Target, thymidylate kinase from an Acidobacteriaceae bacterium: MTEAARPASPPRGLFISFEGTEGCGKTTQMRLLVDGLRRCGFAVTSNQEPGATSIGRQIRRLLLDPAHQEMSAMTELLLMFASRAQAASEIILPALARGDVVVSDRFTDSTLAYQGAGRGLGFDTVLKAHRIAVGSLYPHLTLCIAVDVETGLNRAHHRNQTTHLPVTETRLDQQSLEFHLRVSAGYQKIAQLEPSRFRMVNGEGDIVSVGERVWAEVNPLLCKTYDTQNTNR

Starting design, a 76-residue minibinder: SLPVRKADTFFRLLRPKSELEKIRGKSKKERRRQAENIIRRLKEEFSDIDLSGFNFEGLADGEELDPDEFLSYVKN

Backbone model:
Amino acid sequence: MTEAARPASPPRGLFISFEGTEGCGKTTQMRLLVDGLRRCGFAVTSNQEPGATSIGRQIRRLLLDPAHQEMSAMTELLLMFASRAQAASEIILPALARGDVVVSDRFTDSTLAYQGAGRGLGFDTVLKAHRIAVGSLYPHLTLCIAVDVETGLNRAHHRNQTTHLPVTETRLDQQSLEFHLRVSAGYQKIAQLEPSRFRMVNGEGDIVSVGERVWAEVNPLLCKTYDTQNTNR
Amino acid sequence: SLPVRKADTFFRLLRPKSELEKIRGKSKKERRRQAENIIRRLKEEFSDIDLSGFNFEGLADGEELDPDEFLSYVKN
């Protein structure tokens, strides 16, 4: 059976996601891209996973509270997709229909990397749940900010100590180095499977240098989406 | 489109603090040469818009160009 999305018109907007292991600088790069696009006249809708909606924020508390160590891998996966289904219906699809640039802090590639590879559930299981929860919705472009895993974990540990991040949101950060290495390998696997959509961006260097690498990936697709009589092709 | 042209100009030329910091950290002669290069690239990118009325003096003196001021100017 072919995908049902073929009968429907594609959304007009551009869907970009940011990915990466902890401490990779993803949030900073996303903020700089979003702010810059808005200053240049684009309508930009931000999303974050999990937790972008009122319902999603409650799901986020369940997922990220370190007190919930007993949570099974399958429960974790299904809660991620529950949050994602709500964000897709409430935020992402309407914004794309308006022609917005949608920029998401994580999406299904995170679930492939963390639950599929990190927890060992496998990509096939994650992709089946994706189809149920959000159908054929995928980013047009994913930017995975790549840093050395140990370096990123050290940055995340320092941030948690110096910024007083809520202790209720650190459960995934607290996983072993071995878990995070599996996550990183999961991202590399996605890059091998979908190299045109999922782009590894070298996250080493200063914020400006990484931002230039991000822009190099975004610019061609922005032009294709908004400069070819416009968006809906 | 103008928003796409503005975004590319912003992310390549106007936002990178290192391009403006390179100007500030150089000799007076080198600063002027690099500012002229940036101004030339802006004029090339927006060759269909008359930029002669925009004041580039701050950039030539090694001061930071206000991206919003330039982006607003090319709107008209």
């Amino acid at each position: 059976m072919t995908e049902a999305a073929r009968p429907a018109s594609p959304p007009r907007g551009l869907f970009i996601s940011f990915e990466g292991t902890e401490g990779c600088g993803k949030t900073t790069q996303m903020r700089l891209l979003v702010d810059g696009l808005r200053r240049c006249g684009f309508a930009v809708t931000s999303n974050q996973e999990p937790g972008a909606t009122s319902i999603g924020r409650q799901i986020r508390r369940l997922l990220l509270d370190p007190a919930h160590q007993e949570m099974s891998a399958m429960t974790e996966l299904l809660l991620m997709f529950a949050s994602r289904a709500q964000a897709a219906s409430e935020i992402i699809l309407p914004a794309l229909a308006r022609g917005d640039v949608v920029v998401s802090d994580r999406f299904t590639d995170s679930t492939l990397a963390y639950q599929g590879a990190g927890r060992g559930l496998g990509f096939d299981t994650v992709l089946k749940a994706h189809r149920i929860a959000v159908g054929s919705l995928y980013p047009h472009l994913t930017l995975c900010i790549a840093v050395d895993v140990e370096t990123g974990l050290n940055r995340a540990h320092h941030r948690n100590q110096t910024t007083h991040l809520p202790v209720t949101e650190t459960r995934l950060d607290q996983q072993s180095l071995e878990f995070h290495l599996r996550v990183s390998a999961g991202y590399q696997k996605i890059a091998q499977l979908e190299p045109s959509r999922f782009r590894m961006v070298n996250g080493e260097g200063d914020i400006v240098s990484v931002g230039e690498r991000v822009w190099a990936e975004v610019n061609p697709l922005l032009c294709k989406t908004y400069d070819t009589q416009n968006t809906n092709r | 489109s103008l928003p796409v042209r503005k975004a590319d100009t912003f992310f390549r030329l106007l936002r990178p603090k290192s391009e403006l910091e390179k100007i500030r950290g150089k000799s007076k002669k080198e600063r002027r040469r690099q500012a002229e290069n940036i101004i030339r690239r802006l004029k090339e990118e927006f060759s269909d818009i008359d930029l002669s009325g925009f004041n580039f003096e701050g950039l030539a003196d090694g001061e930071e160009l206000d991206p919003d001021e330039f982006l607003s100017y090319v709107k008209n």

The site is mostly helical, with target L33, G36, L37, C40 and W215 forming a largely nonpolar patch bordered by F42, C223 and the polar R39, N219 and D227. The binder lays its first helix across this patch and reaches target R39 from its fourth. Every structure and outcome here comes from computation, not from experiment.

The starting design is the first lead, and each design makes its substitutions in the current lead.

## Design 1

P3→K replaces a proline resting on target F42, and F11→L shrinks a ring lying against target L33, G36, L37 and W215. Against the current lead, the pair likely loses heavily on binding. The variant cannot be placed reliably. Both substitutions may cost nonpolar contact, but their effects cannot be separated.

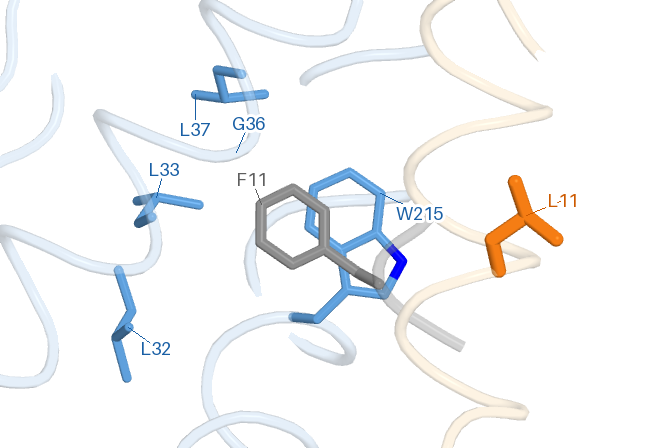
F11→L laid onto the earlier pose near target L33, G36, L37 and W215, with the old side chain gray, the new one orange and target residues blue. The close-ups each come from a single predicted structure, whose polar contacts are dashed; only those that persist from model to model count as bonds in the text.

## Design 2

D8→Q changes an aspartate hydrogen-bonded to target W215 and N219, alongside F11→L in the nonpolar patch. This is likely a far poorer binder than the current lead. Its position on the target is uncertain. Glutamine is longer and uncharged and may miss those bonds, though F11→L could be responsible instead.

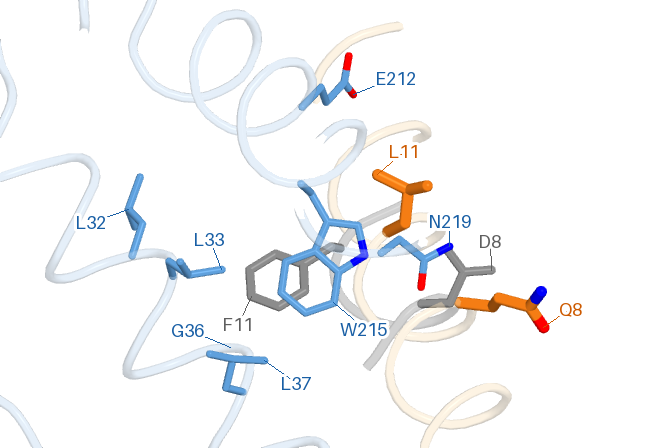
F11→L and D8→Q near target L33, G36, L37, W215 and N219.

## Design 3

T9→V in the first helix and K29→E in the second change residues with no consistent target contact. The pair is predicted to improve binding. Neither new side chain engages the target, but binder F11 and L14 now touch target L32, and binder R15 meets target E212. Any benefit seems indirect, perhaps through how the helix sits. This becomes the current lead.

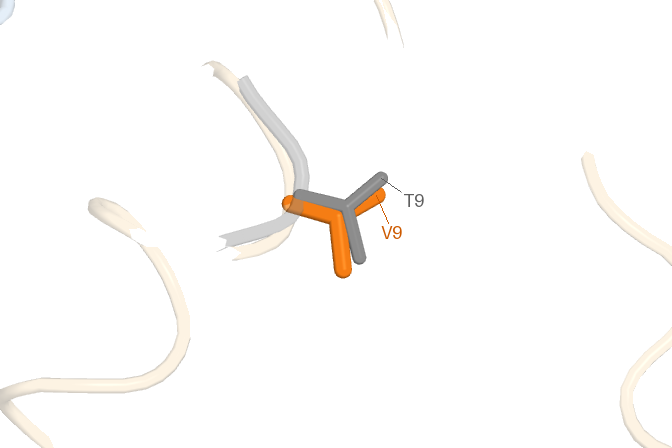
T9→V, with no target residue near enough to draw.

## Design 4

D68→E lengthens the acid forming a salt bridge with target R39, and L71→W enlarges a residue with no regular target contact. Binding-wise, the variant is predicted to be severely impaired. No dependable binding mode emerges. The longer acid may misalign the bridge, or tryptophan may crowd its surroundings.

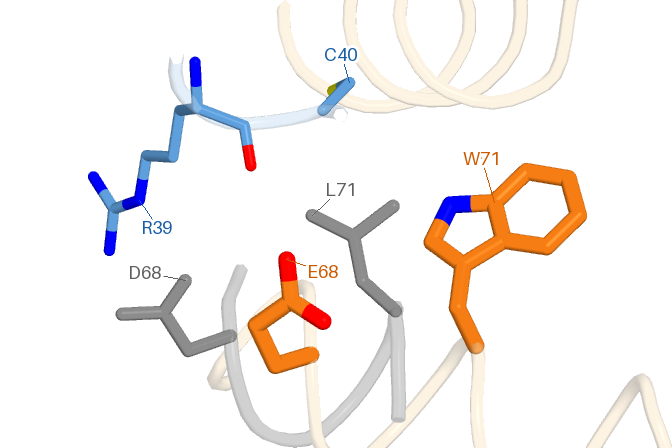
D68→E and L71→W laid onto the earlier pose beside target R39 and C40.

## Design 5

V4→K replaces a valine touching target F42, C223 and D227, and F10→Y adds a hydroxyl to the ring over target G36, R39 and C40. Against the current lead, the pair likely wins on binding by a wide margin.

K4 hydrogen-bonds to target N219 and lies along L222 and C223, while Y10 keeps the ring's partners. Binder P3 gains target G41, and the F11 contact with target L32 and R15 contact with target E212 drop away. The new hydrogen bond could help, as could a hydroxyl at the patch's polar edge, but neither is isolated. This becomes the current lead.

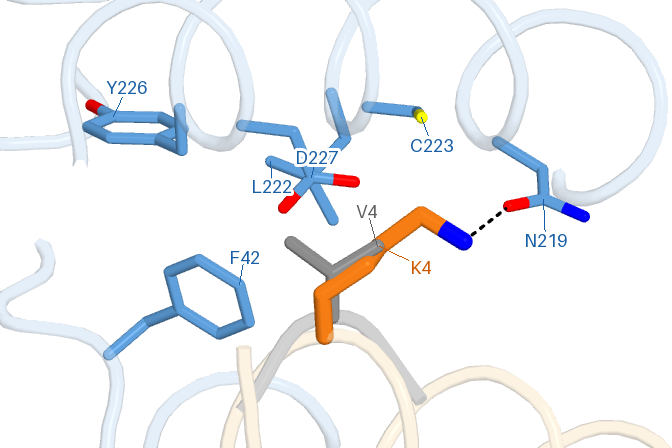
V4→K among target F42, N219, L222, C223 and D227.

## Design 6

P3→A trims the proline against target G41 and F42, and Y10→F removes the hydroxyl from the ring over target G36, R39 and C40. The result is likely a much poorer binder than the current lead, with no trustworthy placement. Earlier leads docked with F10, which casts suspicion on losing proline, although the hydroxyl may also matter.

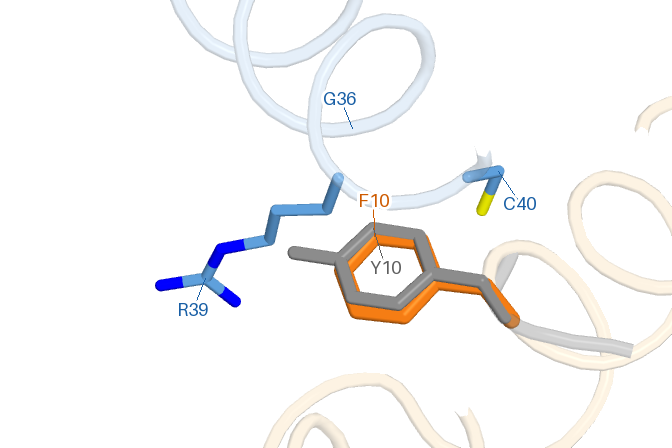
Y10→F beside target G36, R39 and C40.

## Design 7

F11→I replaces the ring against target L33, G36 and W215, and L71→V shortens a residue that only grazes target C40. The pair is predicted to weaken binding sharply. The complex is too uncertain to assign contacts. Branched isoleucine may cover the patch less well than a flat ring, though L71→V could contribute.

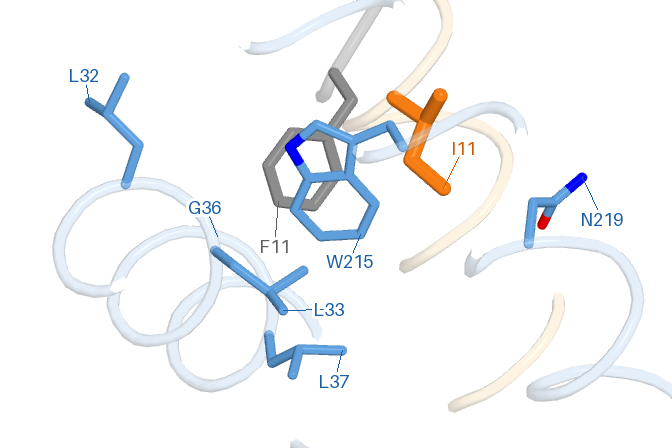
F11→I near target L33, G36, L37 and W215.

## Design 8

D8→Y replaces the acid hydrogen-bonded to target N219, and K22→I removes a lysine paired with target D206. Binding-wise, the variant is expected to be greatly impaired. It finds no convincing position. Isoleucine cannot form the salt bridge, and tyrosine may be too bulky for the aspartate's place.

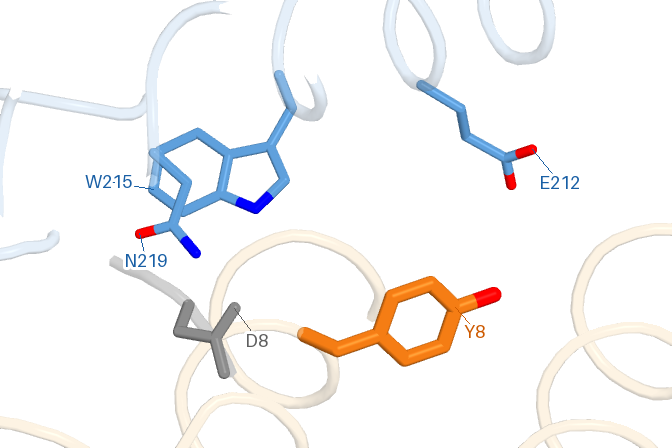
D8→Y near target E212, W215 and N219.

## Design 9

S1→Y changes the residue whose backbone hydrogen-bonds to target D227. R15→H replaces an arginine that here forms salt bridges with target D206 and E212, hydrogen-bonds to S209 and touches V208. Against the current lead, the pair likely loses badly on binding. Docking is unresolved. Histidine, shorter and mostly neutral, probably cannot sustain that network, though S1→Y may share the blame.

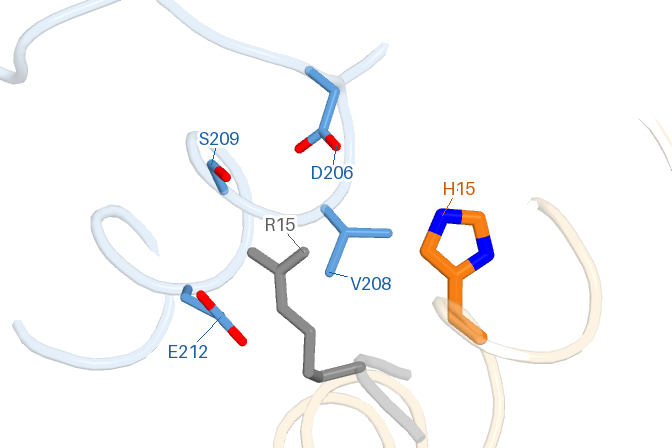
R15→H laid onto the earlier pose near target D206, V208, S209 and E212.

## Design 10

D8→Q and D68→E lengthen the residues bonded to target N219 and R39, respectively. This is likely a far poorer binder than the current lead. No reliable arrangement is found. Both side chains remain polar, so the loss suggests that reach or charge matters at one or both positions.

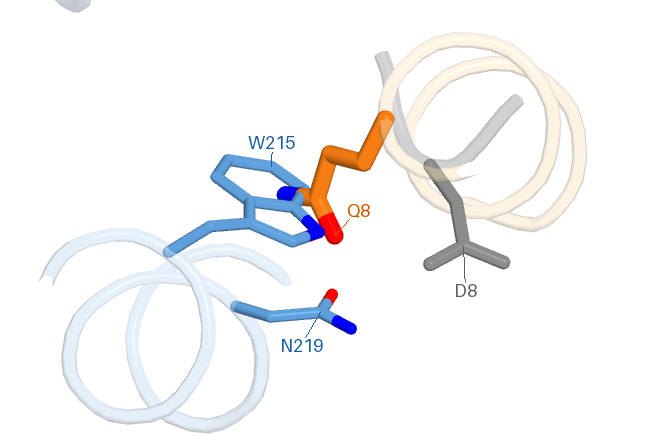
D8→Q laid onto the earlier pose beside target W215 and N219.

## Design 11

P3→K and F11→L return in the current lead, where the proline touches target G41 and F42 and the ring touches target L33, G36 and W215. The pair is predicted to weaken binding greatly. Placement is again uncertain, so the substitutions gained since design 1 do not appear to compensate.

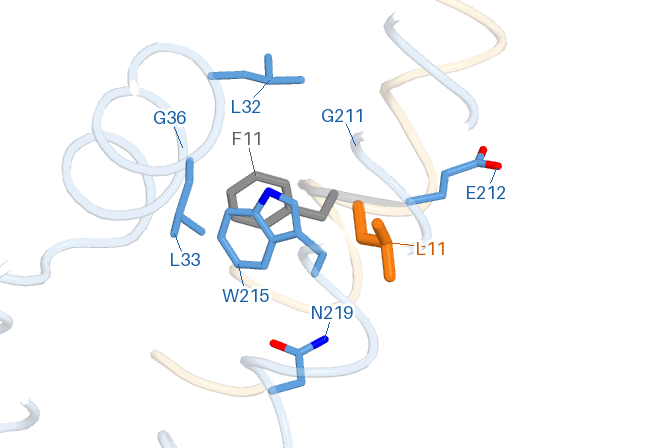
F11→L near target L32, L33, G36 and W215.

## Design 12

P3→L replaces the proline at target G41 and F42, and A7→I enlarges an alanine tucked against target C40 and W215. Binding-wise, the variant is predicted to be badly impaired. It has no well-defined bound position. Leucine keeps the nonpolar character, so proline's shape may matter, or isoleucine may crowd the helix.

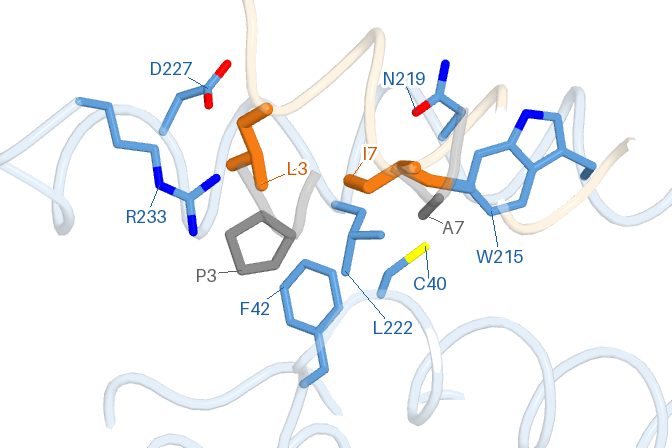
A7→I and P3→L near target C40, F42, W215 and L222.

## Design 13

K4→V reverts the lysine that hydrogen-bonds to target N219 and touches L222 and C223, while P16→Y changes a first-helix residue with no lasting target contact. Against the current lead, the pair likely wins on binding.

V4 returns to target F42, C223 and D227. Binder S1 gains a hydrogen bond to target D227, and P3 loses target G41. Y16 stays clear of the target, though removing proline may steady the helix. Lysine at position 4 thus seems dispensable, hinting that Y10 helped in design 5. This becomes the current lead.

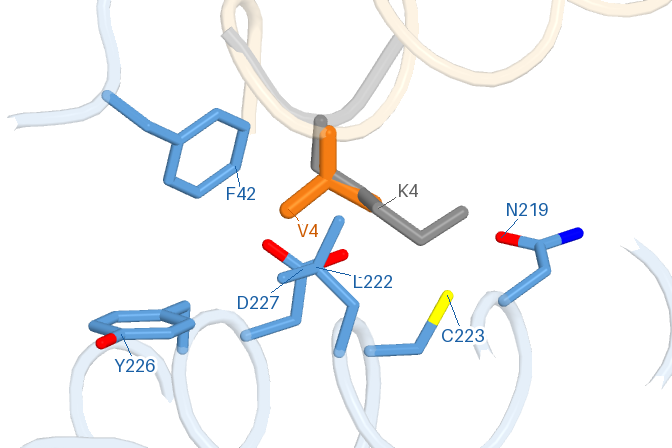
K4→V among target F42, N219, L222, C223 and D227.

## Design 14

A7→I enlarges the alanine against target C40 and W215, and D68→Q neutralizes the acid paired with target R39. This is likely a poorer binder than the current lead.

I7 adds contacts with target G36, L37 and F42, while binder F11 loses target L37. Q68 trades the salt bridge for a hydrogen bond to the target R39 backbone. Crowding or lost charge could explain the decline. Because I7 still docks here, P3→L looks the likelier cause of the uncertain placement in design 12.

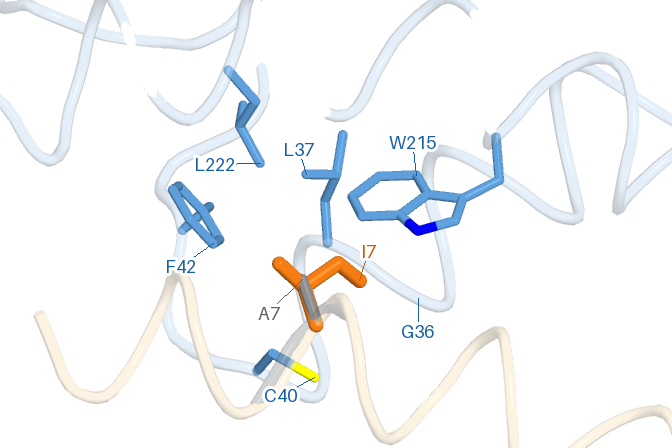
A7→I among target G36, L37, C40, F42 and W215.

## Design 15

K6→P replaces a lysine touching target C40, and D8→N neutralizes the acid hydrogen-bonded to target W215 and N219. The pair is predicted to weaken binding.

N8 keeps both bonds, but the binder shifts. P6 meets the target's terminal T231, N232 and R233, and binder P3 and A7 also engage that tail. S1 loses target D227, and P3 leaves target F42. Proline may distort the helix, though the lost charge could also count.

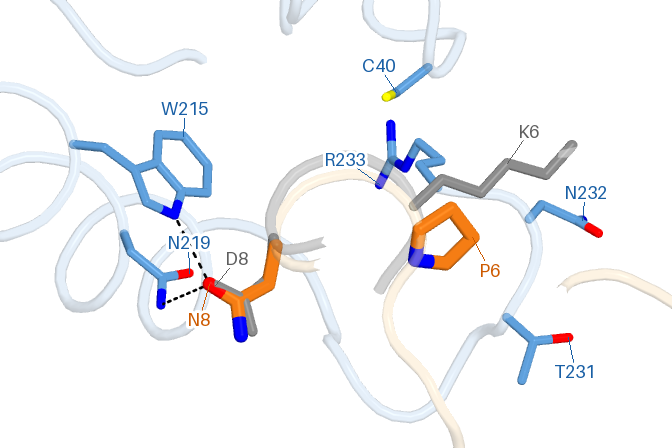
K6→P and D8→N with target C40, W215, N219 and T231 to R233.

## Design 16

Y10→E replaces the ring over target G36, R39 and C40, and F11→M replaces the ring against target L33, G36, L37 and W215. Binding-wise, the variant is expected to be strongly impaired. E10 gains a salt bridge with target R39 but loses G36, and M11 loses target L37. The new charge pair apparently cannot offset the loss of both aromatic surfaces.

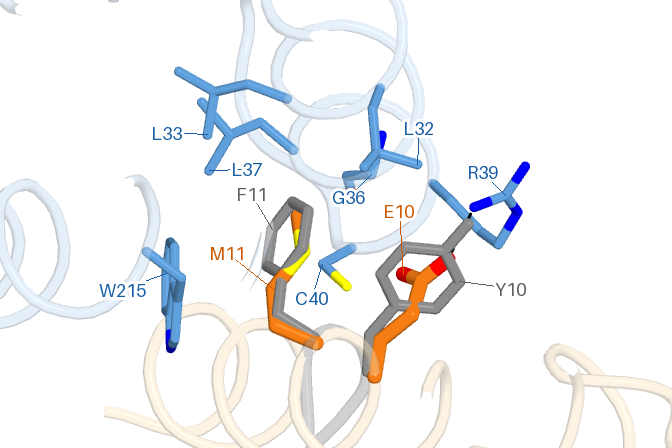
F11→M and Y10→E near target L33, G36, L37, R39, C40 and W215.

## The final design and what the target favors

Design 13 is best overall, carrying T9→V, F10→Y, P16→Y and K29→E. Its interface is confidently modelled, and its predicted binding is far better than the start's.

Final sequence: SLPVRKADVYFRLLRYKSELEKIRGKSKEERRRQAENIIRRLKEEFSDIDLSGFNFEGLADGEELDPDEFLSYVKN

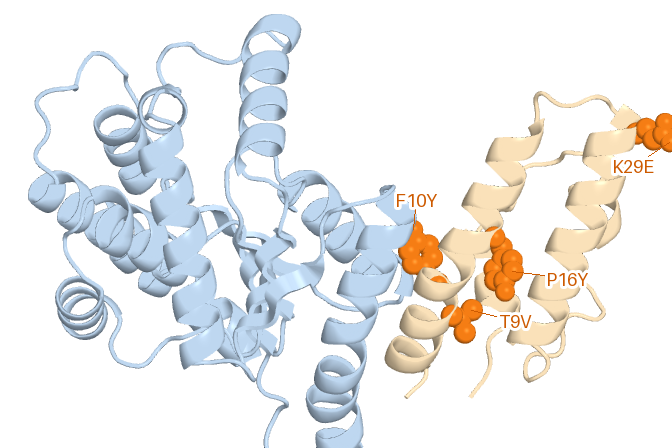
The whole final complex, with the target pale blue, the binder pale orange and side chains that differ from the start as orange spheres.

The predictions favor a helix with aromatic residues at its center: phenylalanine at binder position 11 against target L33, G36, L37 and W215, and tyrosine at 10 over target G36, R39 and C40. A small alanine at 7 fits against target C40 and W215. Proline at 3 rests on target F42, and position 4 accepts valine or lysine near target C223.

Around this core, they favor short acids at binder 8, for target W215 and N219, and at 68, for target R39. Binder R15 and K22 supply positive charge for target E212 and D206, and S1 hydrogen-bonds to target D227.

The computed results argue against aliphatic replacements for F11, losing P3, adding proline at 6, enlarging A7, lengthening or neutralizing the acids, and removing the charges at 15 and 22. Substitutions always came in pairs, so these are patterns rather than isolated effects.